Mutations in a nanobody designed against an ABM domain-containing protein

A phenylalanine in a loop, surrounded by nanobody side chains in the starting model, marks the binding site on the target, an ABM domain-containing protein from Methylobacteriaceae. All structures and outcomes here are computed predictions, untested by experiment.

Target sequence: MKHLTVIECPIVFPGENEFGASSIDMLPRLGIAGGLESRHIRVLDERIIAVCIWRSSFCAKLFFDTAWHERAASLWGEAYQIRFEAIENASAA

Starting nanobody: QLQLVESGGGLVQAGGSMRLSCAASRNISDDLVGWHRQAPGKQRELVAKILRSRTYYADSVKGRFTISRDNTKNTVYLQMNSLKVEDTAVYYCAALDFAEEERYWGQGTQVTVSS

Predicted structure:
């Protein structure tokens, strides 16, 4: 059963000479994160919202393990949210 | 795929102003866009970057340079005021496409500040 994760986090820029955003670097990357099938990122003025589709809940939970949450807390404190939802096949005939 | 084309460079006297433009071949409202520069004999350095309304500036240009974007034109600008001879460099536009995790660079535009 495919699985959805929705991550909402603040924007954090890395050091002054880096061309990147630390919040983006926390997110699962296509072709790298095992079982990640798609990723959609929406950028707002103060936050990033990422919607990820995974092959299974197992793949999502392997990525968002204890170490991931420790890094997230170090970077964002309590200012992030992650939801996990199963995706049912609503249009199968 | 994203193409970036810089324009607006040229010769300017110290104390003068100049605006650089970076035109993108698609909507870049959700991309991280930055200006980098490379002076003769130096490494390329980040000058400014913008993601939505969030901006960053190198200390050497704070208060003098302003990065901005016009999403209706798919264009990012660098307004450069109070120019100094040490601002002389080739200026490059760069974008990071988060969906593809790809970086794109323009070909650069020369800015020369004479005393």
């Amino acid at each position: 059963m495919k699985h959805l994760t929705v991550i909402e986090c603040p924007i954090v820029f890395p050091g002054e000479n880096e061309f990147g955003a630390s919040s983006i670097d926390m997110l699962p990357r296509l072709g790298i994160a095992g079982g990640l099938e798609s990723r959609h990122i929406r950028v707002l003025d103060e936050r990033i919202i990422a919607v990820c589709i995974w092959r299974s809940s197992f793949c999502a939970k392997l990525f968002f393990d204890t170490a991931w949450h420790e890094r997230a807390a170090s970077l964002w404190g309590e200012a992030y949210q992650i939801r996990f939802e199963a995706i049912e096949n609503a249009s199968a005939a | 795929q994203l193409q970036l084309v810089e324009s607006g460079g040229g010769l300017v006297q110290a104390g003068g102003s100049m605006r650089l433009s970076c035109a993108a071949s698609r909507n870049i409202s959700d991309d991280l866009v930055g200006w980098h520069r490379q002076a003769p004999g130096k490494q390329r350095e980040l000058v400014a970057k913008i993601l939505r309304s969030r901006t960053y500036y190198a200390d050497s240009v704070k208060g003098r340079f302003t990065i901005s974007r016009d999403n209706t034109k798919n264009t990012v600008y660098l307004q450069m005021n109070s120019l100094k001879v040490e601002d002389t460099a080739v200026y490059y536009c760069a974008a990071l496409d988060f969906a593809e995790e790809e970086r794109y660079w323009g070909q650069g535009t020369q800015v020369t500040v004479s005393s």

This residue, target F19, initially meets binder L32, H36, K49, A94, L96 and R103. Every mutation is in the binder, and each mutant is compared with the parent, the best design so far.

R52I/A94L is disfavored by the calculation. In the parent, CDR2 residue R52 rests against target V43 and CDR3 residue A94 against target F19. The mutant cannot be placed reliably, so the cause is unclear.

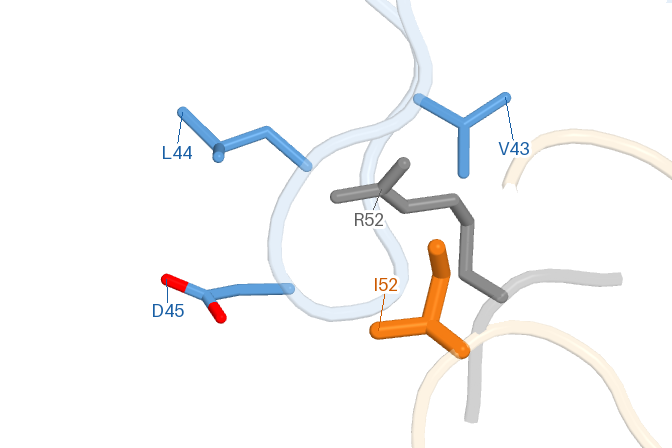
R52I near target V43, L44 and D45, with the old side chain gray, the new one orange and target residues blue. The close-ups each come from a single predicted structure, whose polar contacts are dashed; the text counts only contacts that most of the models share.

G34S/S53D is strongly disfavored. G34 in CDR1 and S53 in CDR2 only graze target F19 and D45, respectively. An aspartate might repel D45, but no dependable model of the complex supports that inference.

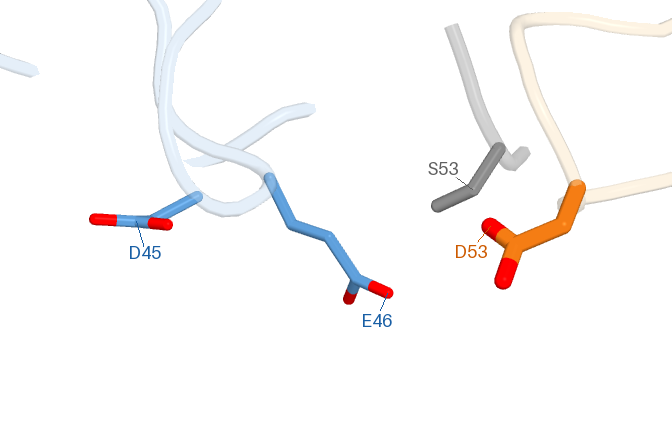
S53D near target D45 and E46.

A99Q/E101D, in CDR3, is favored and becomes the parent. Where alanine made little contact, Q99 lies against target H40 and hydrogen-bonds to the backbone of target I41. The shorter D101 keeps the salt bridge to target R29 but loses that to R39, a loss the glutamine may outweigh.

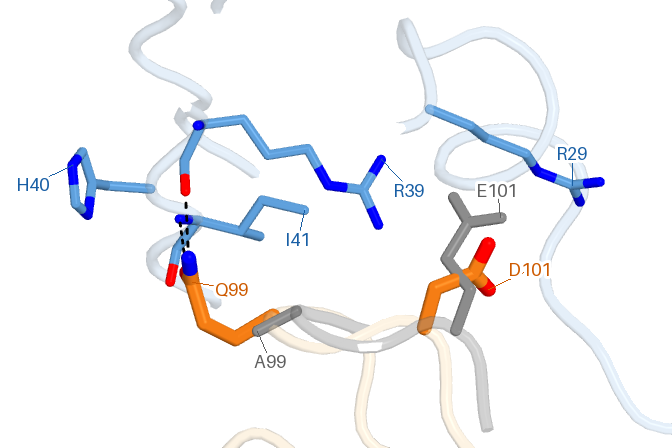
E101D and A99Q with target R29, R39, H40 and I41.

R52E is favored by the calculation and carried forward. Arginine formed a salt bridge with target D45 and a hydrogen bond to the V43 backbone. Glutamate instead bonds to the backbone of target D45 and E46, suggesting that this loop's amides can accommodate a carboxylate despite its acidic side chains.

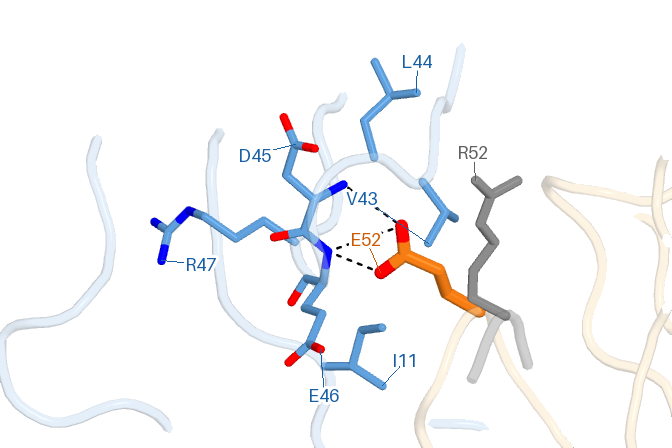
R52E with target V43, L44, D45 and E46.

With D30T/S53R, the calculation disfavors the mutant. In CDR1, threonine gives up the aspartate's salt bridge to target R42 and its hydrogen bond to the target V43 backbone. R53 replaces a hydrogen bond to target E46 with a salt bridge, apparently too little compensation.

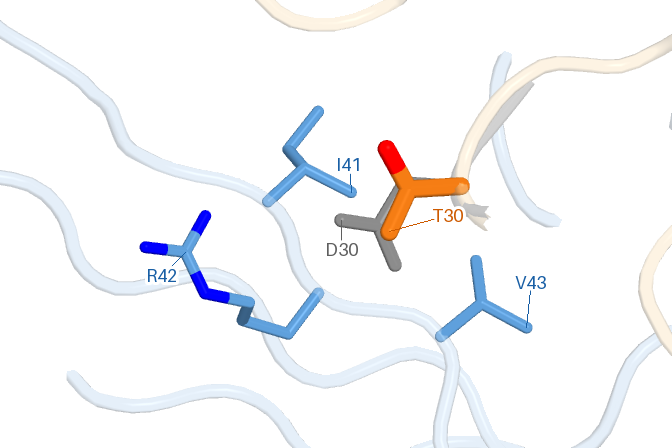
D30T with target I41, R42 and V43.

S29M/L32D, in CDR1, is disfavored by a wide margin. Binder position 29 had little contact to lose, whereas L32 nestled against target F13, F19 and G20. Aspartate hardly engages this patch, probably because a charge suits the aromatic surface poorly, and framework H36 and L46 also lose contact with target F19.

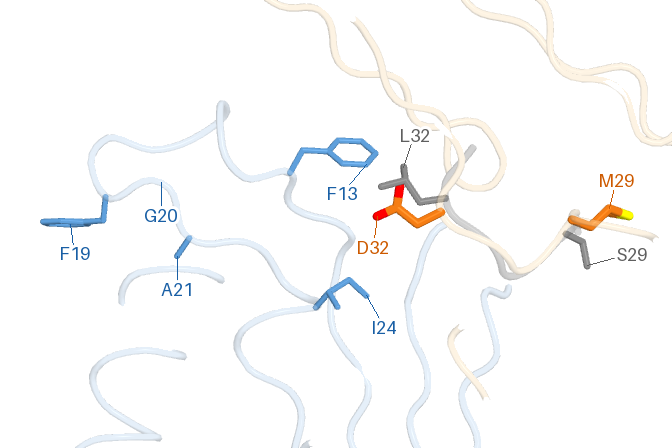
L32D and S29M with target F13, F19, G20 and I24.

V33I/E52A/L96I is favored, and all three mutations are kept. Both isoleucines meet target F19 much as their predecessors did, I33 only faintly. A52 gives up the glutamate's hydrogen bonds but still touches target E46, to which binder S53 gains a backbone hydrogen bond. A small residue may let CDR2 settle differently, though its effect is not isolated.

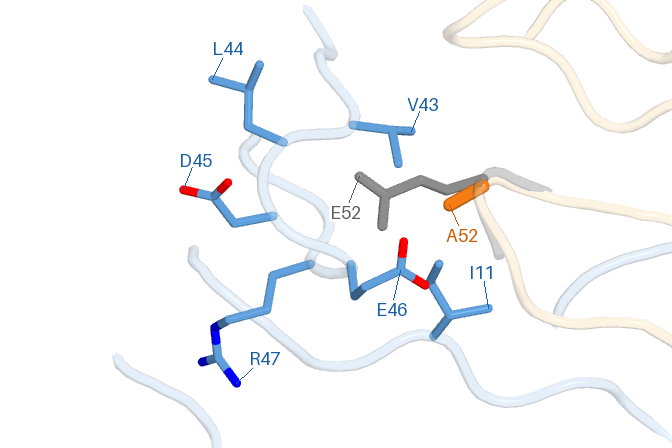
E52A with target V43, L44, D45 and E46.

S29R/S53Y/A94S is heavily disfavored. Tyrosine leans on target E46 but lacks both hydrogen bonds that S53 made to it. S94 puts a hydroxyl beside the target F19 ring, and the new arginine finds no lasting partner. Lost bonds and misplaced polarity could both contribute.

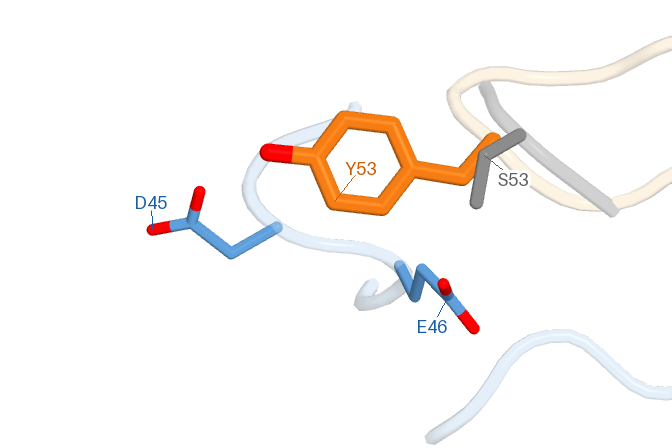
S53Y near target D45 and E46.

The reversion I33V is neither favored nor disfavored, and the parent keeps I33. Either side chain only brushes target F19, so the earlier gain probably came from E52A, L96I or both.

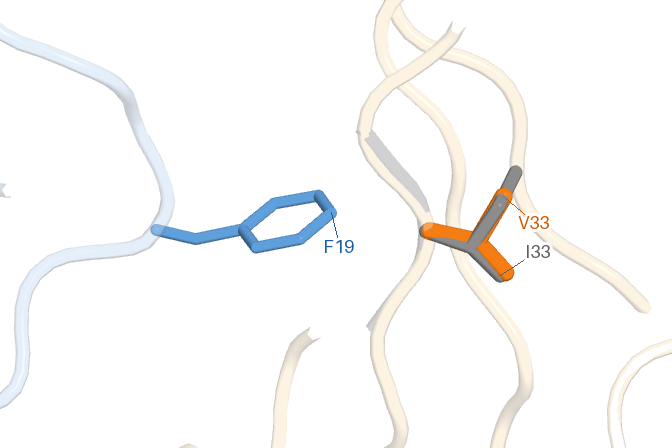
I33V near target F19.

R54V/Y56H, in CDR2, is favored by the calculation, giving a new parent. Valine covers target I11 and F13 as arginine did, without bringing a charge to these nonpolar residues. Histidine retains the contact with target F13 and a hydrogen bond to N17 while releasing E16. Framework L46 gains a backbone hydrogen bond to target N17. Neither mutation can be credited separately.

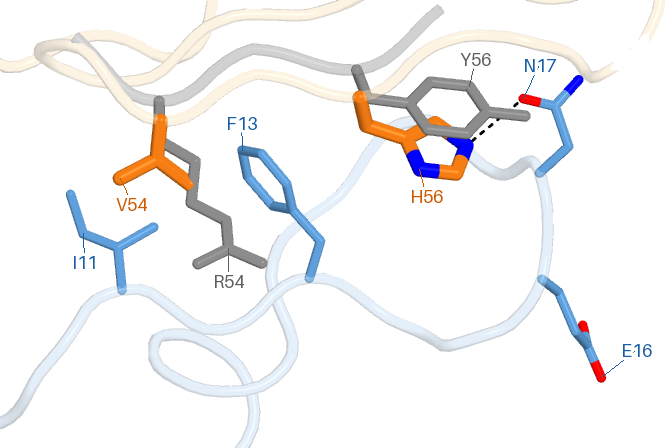
Y56H and R54V with target I11, F13, E16 and N17.

A52R/I96T is disfavored. Arginine reaches target I11 and V43, which alanine scarcely met, and threonine exchanges packing against target F19 for a hydrogen bond to its backbone. Binder L46 loses target N17 and F19, so reduced nonpolar cover around F19 is a plausible cost.

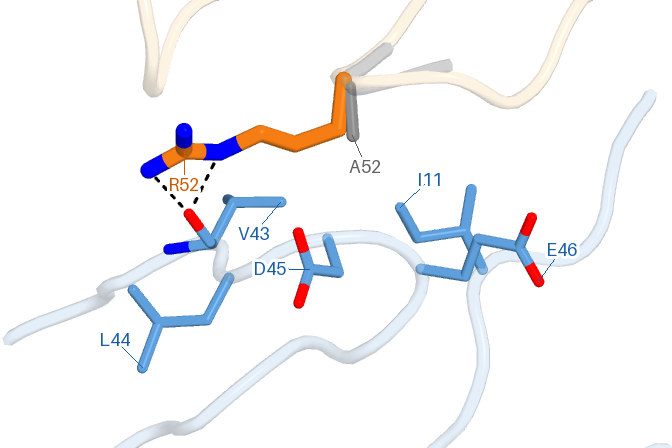
A52R with target I11, V43 and E46.

For S53N/D101W, the calculation favors the parent. Asparagine loses both serine hydrogen bonds to target E46. Tryptophan spreads across target I24, R29 and R39 but forfeits the R29 salt bridge. The added surface seemingly does not replace these polar pairings.

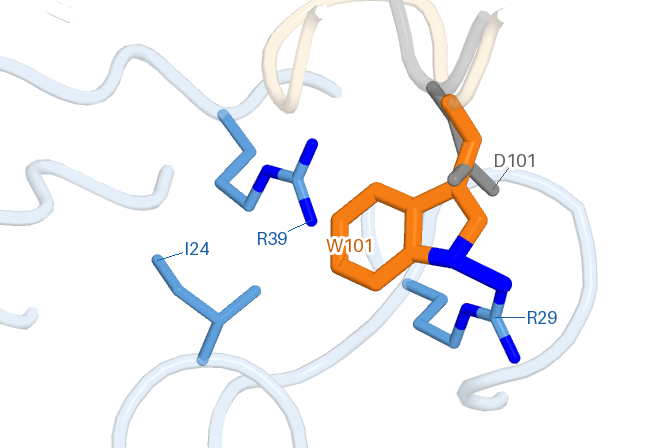
D101W with target I24, R29 and R39.

I33V/G34N/F98W is strongly disfavored. N34 adds contacts with target E18 and F19 where glycine made almost none, while binder L46 loses target N17. W98 keeps target I24 and adds I41 but drops the backbone hydrogen bond to R39. Since I33V alone was neutral in an earlier parent, the other two are likelier causes.

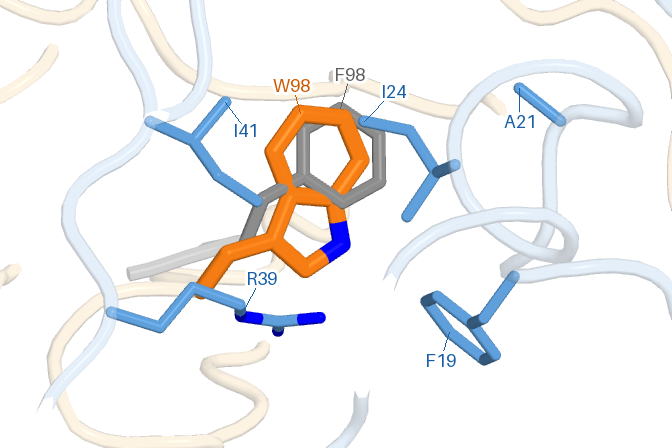
F98W with target I24, R39 and I41.

The double reversion I96L/Q99A is sharply disfavored by the calculation. Leucine still sits against target F19, but alanine cannot make the glutamine's hydrogen bonds to the backbone of target R39 and I41. Binder L46 and H56 also lose their bonds to target N17. The contacts point toward Q99A without clearing I96L.

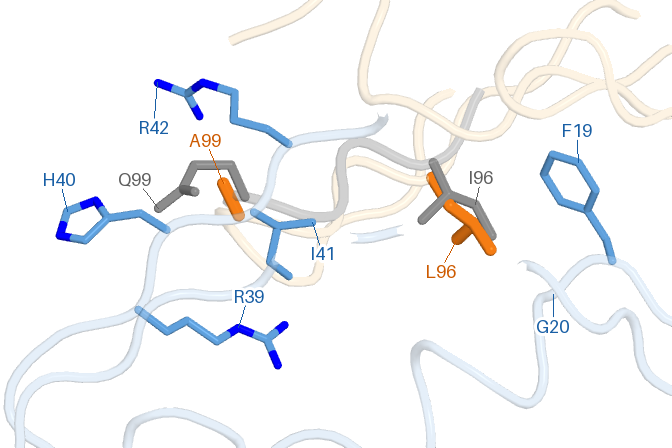
Q99A and I96L with target F19, R39, H40 and I41.

L32S/I33M/G34K is disfavored by a large margin. Serine abandons the leucine's packing against target F13, F19 and G20, and M33 makes no stable contact. K34 gains a salt bridge to target E18, yet binder H36 and L46 lose contacts with the same loop, suggesting a disturbed fit.

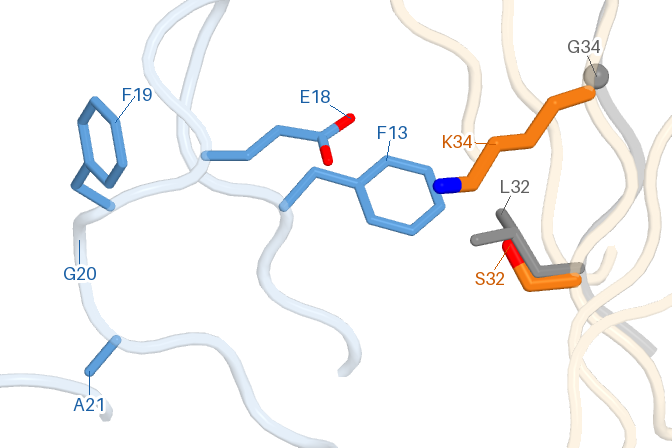
L32S and G34K with target F13, E18, F19 and G20.

D30G/I96F yields a disfavored mutant. Glycine removes the links to target R42 and V43, as threonine did. F96 still meets target F19, but its bulk may shift that loop, since binder L46 and H56 lose their hydrogen bonds to target N17.

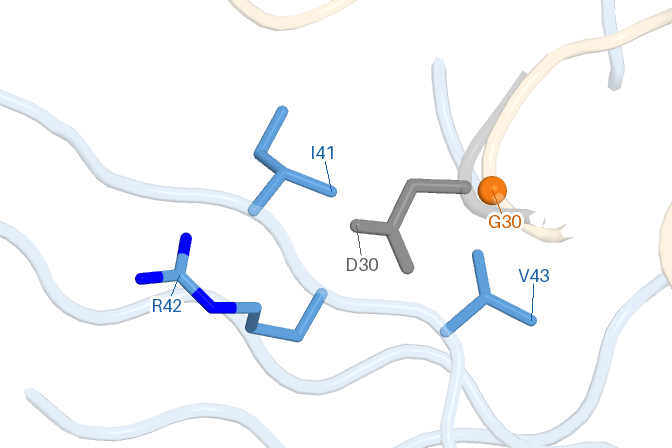
D30G with target I41, R42 and V43.

G34T/Y57A/R103Y is strongly disfavored. Y103 lies against target F19 in place of the arginine's hydrogen bond to its backbone. T34 only skims target E18, and A57 loses a faint contact with target N17. Binder L46 again parts from target N17 and F19, possibly because position 34 has little room for a side chain.

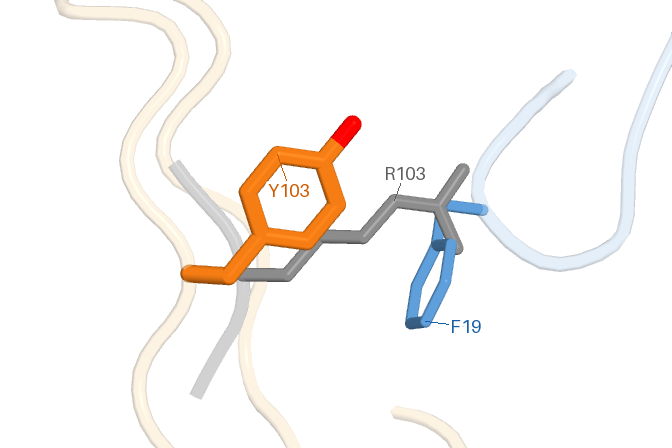
R103Y near target F19.

A95F/R103F, in CDR3, is disfavored by the calculation. Position 95 remains marginal to target F19, while F103 trades the hydrogen bond to that residue's backbone for packing. Both aromatic replacements hint that the arginine's bond matters, though neither is tested alone.

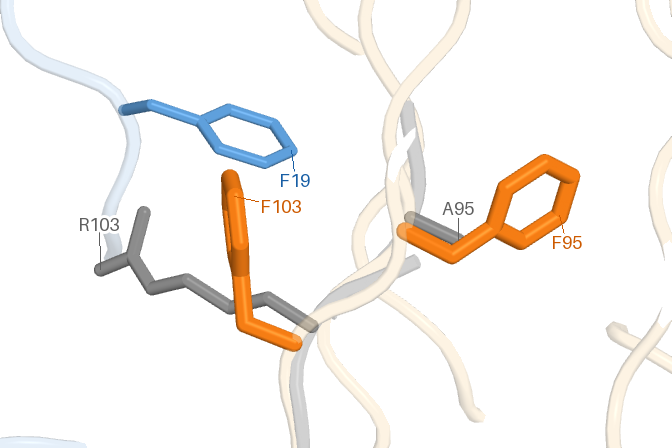
R103F and A95F near target F19.

I33L/A52R/F98M is heavily disfavored. L33 stays peripheral, M98 preserves the phenylalanine's contacts with target I24 and R39, and R52 adds a hydrogen bond to the target V43 backbone. These local contacts do not explain the result, although binder S53 and L46 lose their backbone bonds to target E46 and N17, respectively.

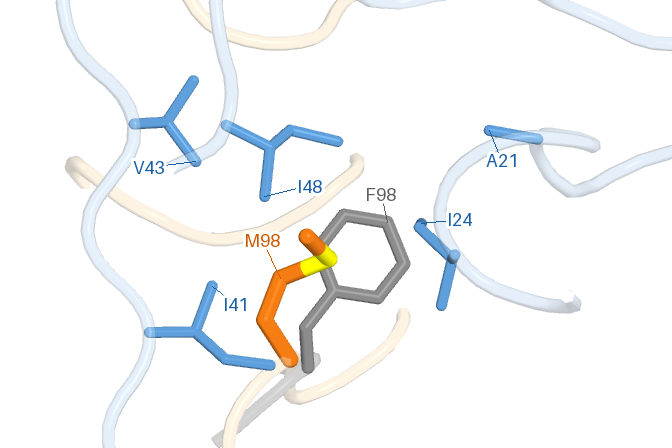
F98M with target A21, I24, I41, V43 and I48.

The best design is the parent established by R54V/Y56H. It carries V33I/R52A/R54V/Y56H/L96I/A99Q/E101D, is strongly favored over the starting nanobody and has a confidently predicted interface.

Final nanobody: QLQLVESGGGLVQAGGSMRLSCAASRNISDDLIGWHRQAPGKQRELVAKILASVTHYADSVKGRFTISRDNTKNTVYLQMNSLKVEDTAVYYCAAIDFQEDERYWGQGTQVTVSS

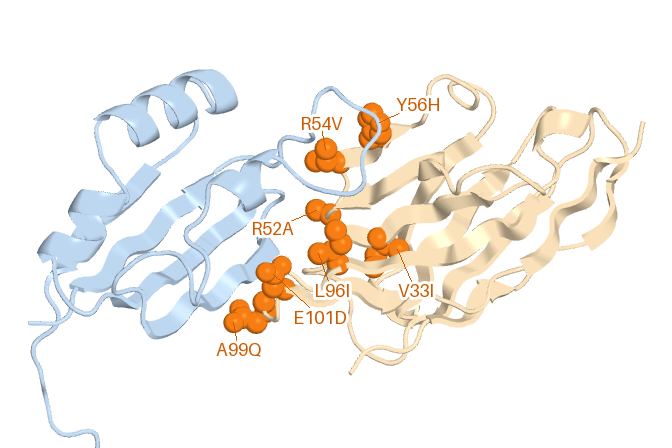
The final complex, with the target pale blue, the binder pale orange and side chains that differ from the start as orange spheres.

The predictions favor a binder that gives the target's hydrophobic residues nonpolar cover: binder L32, A94 and I96 around target F19, and binder L51 and V54 over target I11 and F13. Framework H36 and L46 add to the F19 enclosure, while binder L46, K49, H56 and R103 hydrogen-bond to the target loop from N17 to G20. Around this core, they favor specific polar partners: aspartates at binder 30 and 101 for target R42 and R29, serine at 53 for target E46, and glutamine at 99 for the backbone of target R39 and I41. Binder F98 covers target I24, and position 52 fares better with glutamate, and apparently alanine, than with arginine.

The predictions argue against polar replacements for binder L32, any of the tested side chains at G34, and aromatic residues that displace hydrogen bonds or salt bridges at 53, 101 or 103. Most of these preferences are inferred from combined mutations, so they describe the pattern expected to support binding more firmly than the worth of any single residue.